Scientist: This site asks a binder to cover exposed prolines and leucines while also satisfying the backbone groups, hydroxyls and charges right beside them. The target is a bacterial cupin type-2 domain-containing protein, and the binder is a 65-residue minibinder.

The target sequence is: MNVKFEHDPKVIAREGMMFKLEDGLEYPETKNVPGLPAGTGKRRMIACPPTGARLVGVHAGTLKPGEETVLHSHPLSEEVIVFVKGTGEITLGNKVHEFKPGYVLYAPPGVPHGKIRVTGNEEVLAIGTQAPADTRMYRIAGYDF

The starting binder is: MAYLSREAVALGLRLQAKQLFGPDTPDFSEEAIQEMVDRFDEAVDAGNRDLDGILEKLLREFAAR

The predicted pose of the binder on its target:
Amino acid sequence: MNVKFEHDPKVIAREGMMFKLEDGLEYPETKNVPGLPAGTGKRRMIACPPTGARLVGVHAGTLKPGEETVLHSHPLSEEVIVFVKGTGEITLGNKVHEFKPGYVLYAPPGVPHGKIRVTGNEEVLAIGTQAPADTRMYRIAGYDF
Amino acid sequence: MAYLSREAVALGLRLQAKQLFGPDTPDFSEEAIQEMVDRFDEAVDAGNRDLDGILEKLLREFAAR
Repeated sequence: MNVKFEHDPKVIAREGMMFKLEDGLEYPETKNVPGLPAGTGKRRMIACPPTGARLVGVHAGTLKPGEETVLHSHPLSEEVIVFVKGTGEITLGNKVHEFKPGYVLYAPPGVPHGKIRVTGNEEVLAIGTQAPADTRMYRIAGYDF
Repeated sequence: MAYLSREAVALGLRLQAKQLFGPDTPDFSEEAIQEMVDRFDEAVDAGNRDLDGILEKLLREFAAR
């Protein structure tokens, strides 16, 4: 499942781009980033340094019922997660929060978040933005930027 | 360009140190932290965009002193 990125990051850096979720780079399933364990579900890196962004990292995650992400934190980055589809639960710090479409989570640097699980029958779609991007995942995955 | 304040970089150093070293995290002096912040800024000014990689490299270097 090695999908090549079909766009030139230098052009995107100069001109911008309208991304569909499927345009992004897939997160490598066989690698863990220290502090960012893989868990289950699917992740795509959308507007991020490997695709031409200067500072931010935007990623999308999808989870089916029965899938779960793991708890993690970002030393340098704050993160905002917008929940787009589905219902579920997420841990922020030491508390579990329910979410549904339109909810927004903010995690400061160092604050653990994750253990997302689906509680309804619909697949969850969440979009996270890190500022700055947490570059540990790109380095381990071998993406240039 | 200065994406991050000195305070943000210092906090990032302390937080990543805990992830890297766990209970063995060195007690970095404030002076050591500020030197690492200066080095971080220098690396960014030189074009290094692997921000978390810079933190890790500095932390391992200063832990070895």

How do they meet?

Colleague: The structures and outcomes here all come from computational prediction, with nothing measured. The binder's first helix lies against target P75, P109 and G110, and its Q19 hydrogen bonds to target S73 and R136. Binder D50, L51 and D52, leading into the third helix, gather around target T135, while binder D50 and E56 form salt bridges with target R139. Each variant is compared with the baseline, the best design up to that point.

Scientist: What does L15N do in the binder's first helix?

Colleague: It is predicted to be helpful. The leucine rests against target P75, P109 and G110. Asparagine stays against P75 and G110 and adds a hydrogen bond to the P75 backbone, while binder L11 takes up contact with P109. The likely advantage is that the small amide satisfies a backbone group while the prolines stay covered. L15N enters the baseline.

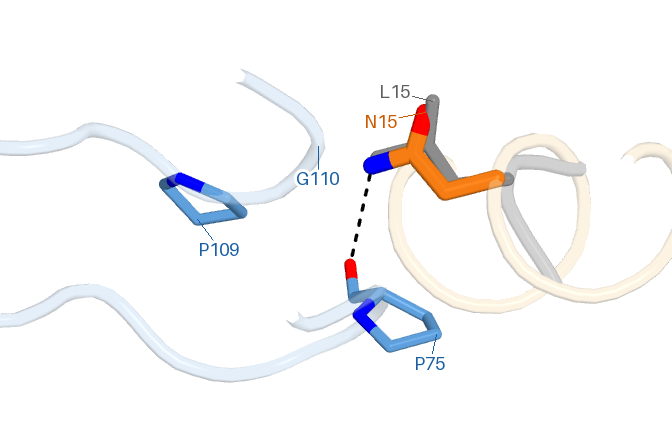
L15N beside target P75, P109 and G110, with the old side chain gray, the new one orange and target residues blue. The close-ups each come from a single predicted structure, whose polar contacts are dashed; only those that persist from model to model count as bonds in the text.

Scientist: What about L4Q in the opening loop together with Q16F in the first helix?

Colleague: The pair is predicted to be harmless, with no real gain. At position 4, glutamine keeps leucine's contact with target L76 but loses P132. At 16, phenylalanine still meets target P75 and also reaches R136. Binder L11 slips from P109, and Q19 from P75. Gains and losses may cancel, but the two mutations cannot be judged separately. The baseline stays.

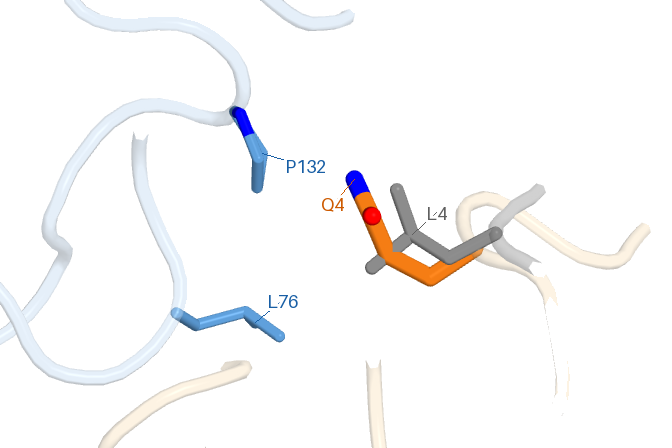
L4Q with target L76 and P132.

Scientist: And Q19L, farther along that helix?

Colleague: This one is predicted to be harmless. Glutamine hydrogen bonds to the side chain and backbone of target S73 and to R136, whereas leucine retains only the contact with P75. Those bonds apparently are dispensable, perhaps because water is nearly as good a partner for these groups. The baseline keeps Q19.

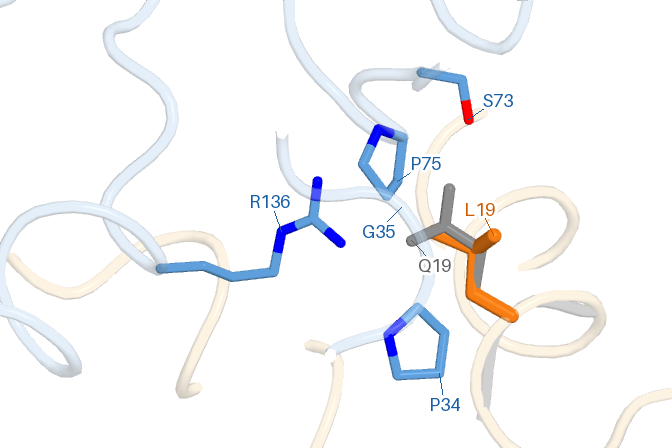
Q19L among target P34, G35, S73, P75 and R136.

Scientist: Suppose Y3I in the opening loop is combined with Q16A.

Colleague: Together they are predicted to be helpful. In the baseline, Y3 has no lasting contact with the target, and isoleucine only grazes target L55. Alanine at 16 meets target P75 just as glutamine does, and binder F40, in the second helix, now rests against target L76. Smaller side chains may let the binder settle more closely, though neither mutation can take the credit alone. Both are carried forward.

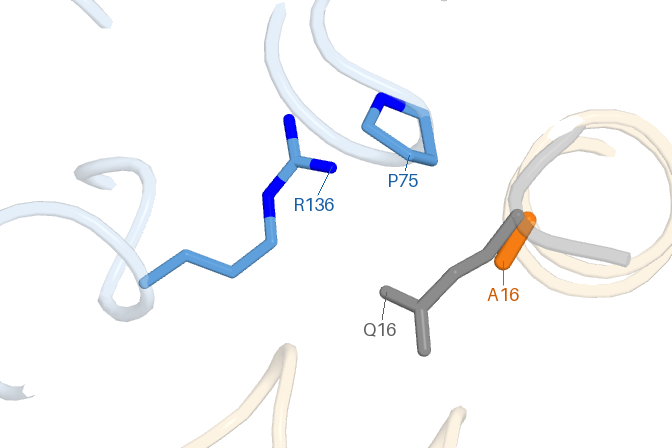
Q16A next to target P75 and R136.

Scientist: How does the binder take L11I in the first helix with L55W in the third?

Colleague: That combination is predicted to be very harmful. Binder L11 covers target P109, and isoleucine, which branches closer to the backbone, loses that contact. Binder L55 lies against target L76, but tryptophan meets P75 instead. Two nonpolar contacts are disrupted at once, so either mutation or both could be responsible. Both leucines stay.

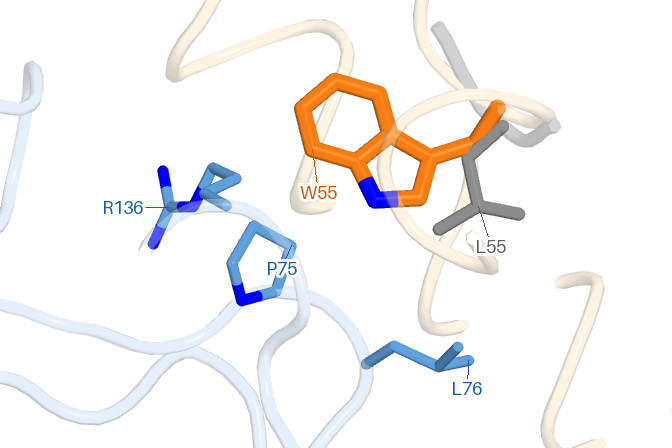
L55W near target P75, L76 and R136.

Scientist: What happens with Q34E in the second helix?

Colleague: It is predicted to be harmless. Neither glutamine nor glutamate makes a stable contact with the target, so the new charge presumably has no partner to attract or repel. The baseline is unchanged.

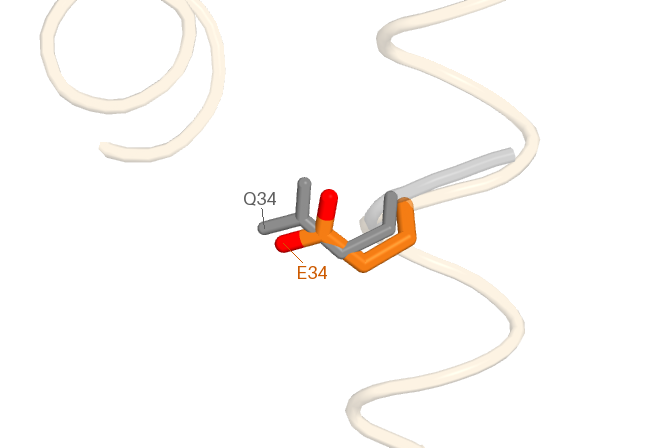
Q34E, with no target residue close enough to draw.

Scientist: And A32E, in the same helix?

Colleague: The mutation is predicted to be harmless as well. Alanine sits clear of the target, and the longer glutamate finds no contact either. It is not adopted.

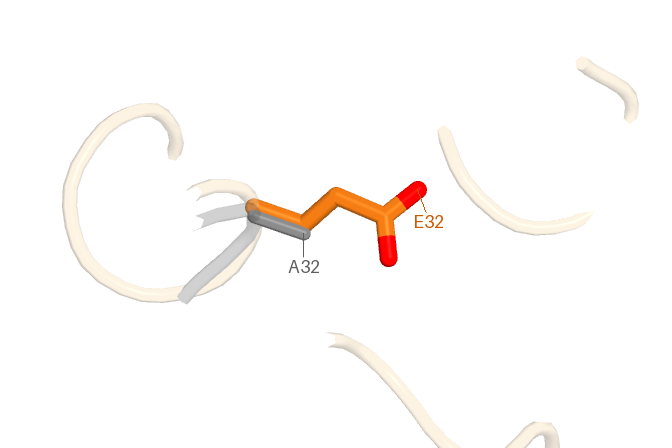
A32E, with no target residue near enough to show.

Scientist: What about shortening the acid in the third helix with E56D?

Colleague: Shortening it is predicted to be harmless. Glutamate forms a salt bridge with target R139, and aspartate, one methylene shorter, makes no consistent contact. That bridge seems to contribute little, possibly because binder D50 also pairs with R139. E56 remains.

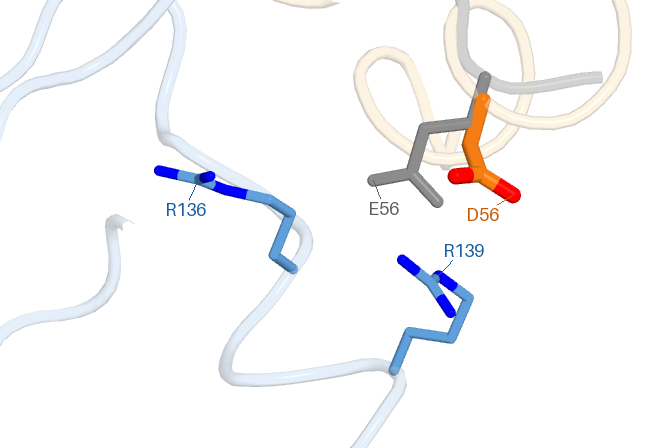
E56D beside target R136 and R139.

Scientist: Does A2K in the opening loop, paired with A32E, make a difference?

Colleague: This variant is predicted to be harmless and brings no benefit. Neither position engages the target before or after the change, which agrees with the result for A32E alone. The baseline keeps both alanines.

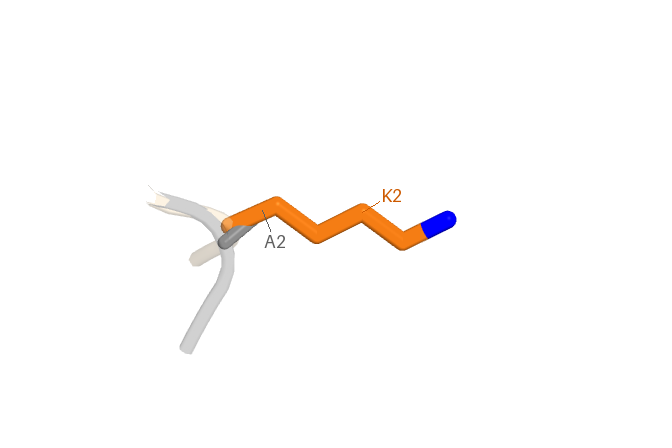
A2K, with no target residue close enough to draw.

Scientist: What of A16I together with D50T, in the loop before the third helix?

Colleague: They are predicted to be harmful. Isoleucine at 16 touches target P75, as alanine does. D50 hydrogen bonds to target T135, pairs with R139 and lies against F145, whereas threonine merely rests against T135 and F145. Binder D52 picks up a salt bridge with R139 and closer contact with T135. However, binder F40 leaves target L76, and binder Q19 and R49 lose their hydrogen bonds to the backbones of target S73 and A53, respectively. Losing the aspartate is a plausible cause, but added bulk at 16 could also shift the fit. Neither is kept.

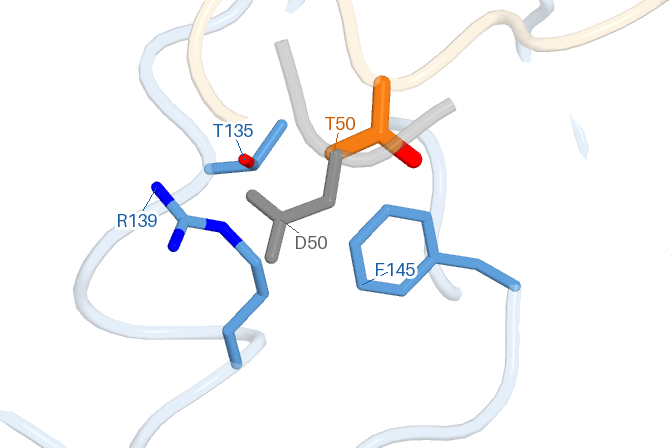
D50T with target T135, R139 and F145.

Scientist: How do A8V and N15Y fare, both in the first helix?

Colleague: The pair is predicted to be strongly harmful. Position 8 only brushes target L76, whether alanine or valine. Tyrosine at 15 covers target P75, P109 and G110 but lacks asparagine's hydrogen bond to the P75 backbone, and binder L51 loses touch with target L76. Since leucine also trails asparagine here, the position probably suits a small polar group, though the valine may share the blame. The baseline stands.

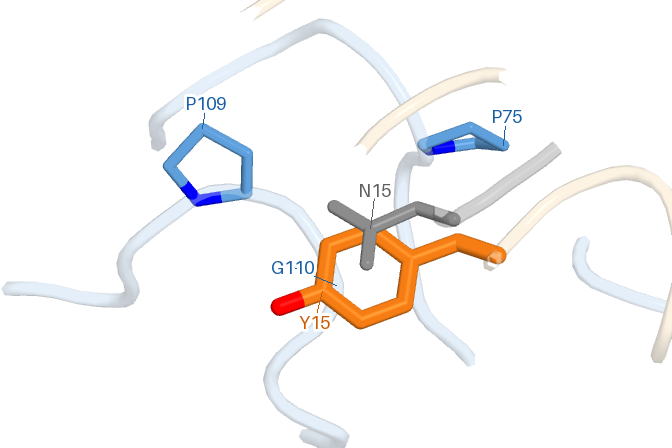
N15Y against target P75, P109 and G110.

Scientist: What about D27N, in the loop after the first helix?

Colleague: Removing that charge is predicted to be harmless. Neither aspartate nor asparagine has a regular partner on the target, so the interface probably does not notice. D27 stays.

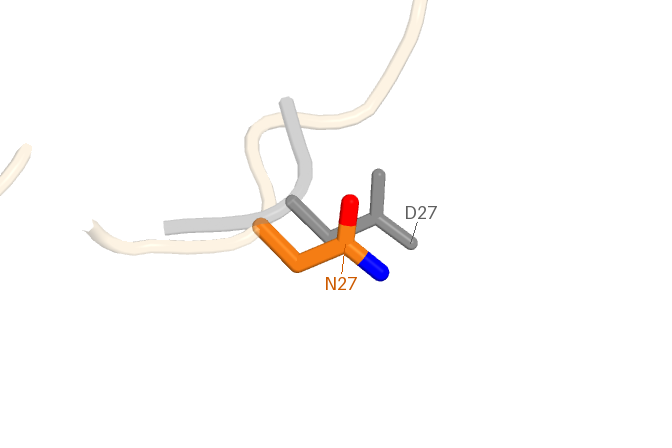
D27N, with no target residue near enough to show.

Scientist: Back at position 19, what does Q19R do?

Colleague: Arginine is predicted to be harmful. It gives up glutamine's hydrogen bonds and the contact with target P75, and it brings a positive charge up against target R136. Leucine loses the same bonds without penalty, so repulsion or the loss of P75 is the likelier explanation. The baseline is unchanged.

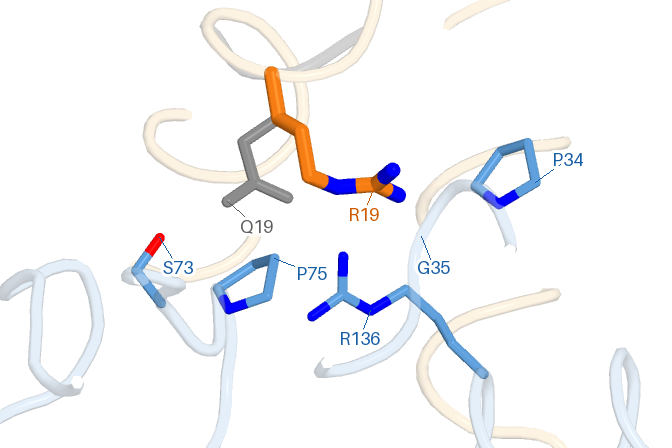
Q19R among target P34, G35, S73, P75 and R136.

Scientist: And Q19W?

Colleague: It too is predicted to be harmful. Tryptophan leaves target S73 and P75 and lies against P34, G35 and R136, without glutamine's hydrogen bonds. The ring may be too large for the space glutamine occupies, and its new contacts do not appear to compensate. Q19 stays.

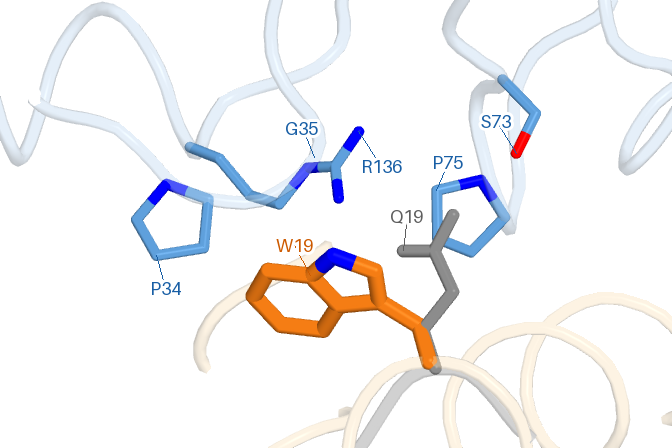
Q19W with target P34, G35, S73, P75 and R136.

Scientist: What happens with D50L by itself?

Colleague: That mutation is predicted to be severely harmful. The binder no longer has a reliably predicted position on the target, so there are no new contacts to interpret. Leucine is close to aspartate in size but can neither hydrogen bond to target T135 nor pair with R139. This suggests that the carboxylate anchors the interface, which also fits the result with threonine. D50 is retained.

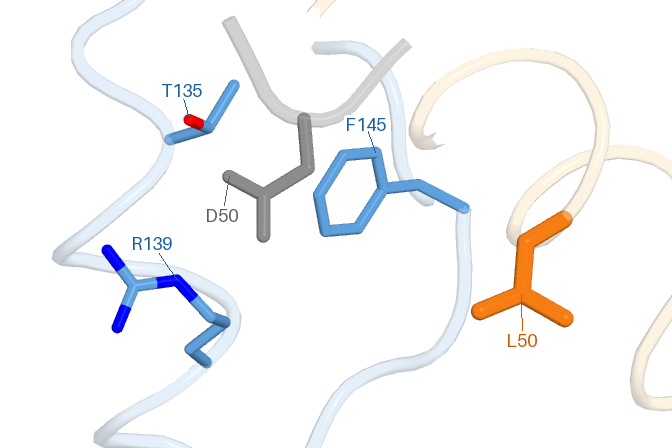
D50L laid onto the earlier design's pose, beside target T135, R139 and F145.

Scientist: And Q19F?

Colleague: Phenylalanine is predicted to be harmful. It keeps contact with target P75 and touches G35 and S73, but forms none of glutamine's hydrogen bonds. Leucine also keeps P75 and is tolerated, so bulk or shape is the more plausible problem, as with tryptophan. The baseline keeps glutamine.

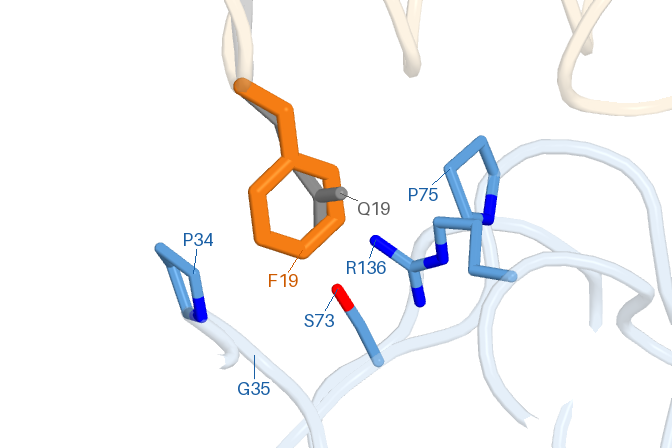
Q19F near target P34, G35, S73, P75 and R136.

Scientist: Which design comes out best overall?

Colleague: The one carrying Y3I, L15N and Q16A. It is predicted to be far better than the starting binder, and its interface is modelled with confidence.

Its sequence is: MAILSREAVALGLRNAAKQLFGPDTPDFSEEAIQEMVDRFDEAVDAGNRDLDGILEKLLREFAAR

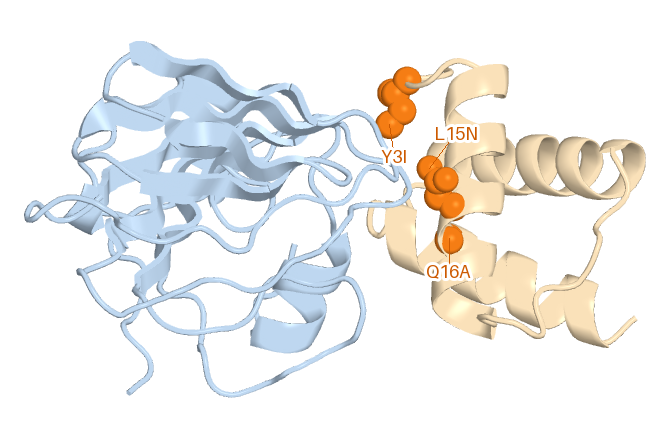
The final complex, with the target pale blue, the binder pale orange and the side chains that differ from the start as orange spheres.

Scientist: So what does this target want from a binder?

Colleague: The predictions favor an aspartate at binder position 50, reaching target T135 and R139, with L51 and D52 adding hydrogen bonds to T135. They favor a small amide at 15, bonded to the backbone of target P75. Around these polar anchors, binder L11 covers target P109, and binder L4, F40, L51 and L55 cover target L76. Alanine at 16 with isoleucine at 3 does well, although the evidence applies only to the pair.

At 19, the predictions accept glutamine or leucine and disfavor arginine and the aromatic rings tried. They also argue against leucine at 50, and against the combinations L11I with L55W, A8V with N15Y, and A16I with D50T. The salt bridge from 56 looks optional, and charge changes at 2, 27, 32 and 34, away from the target, are predicted to make little difference.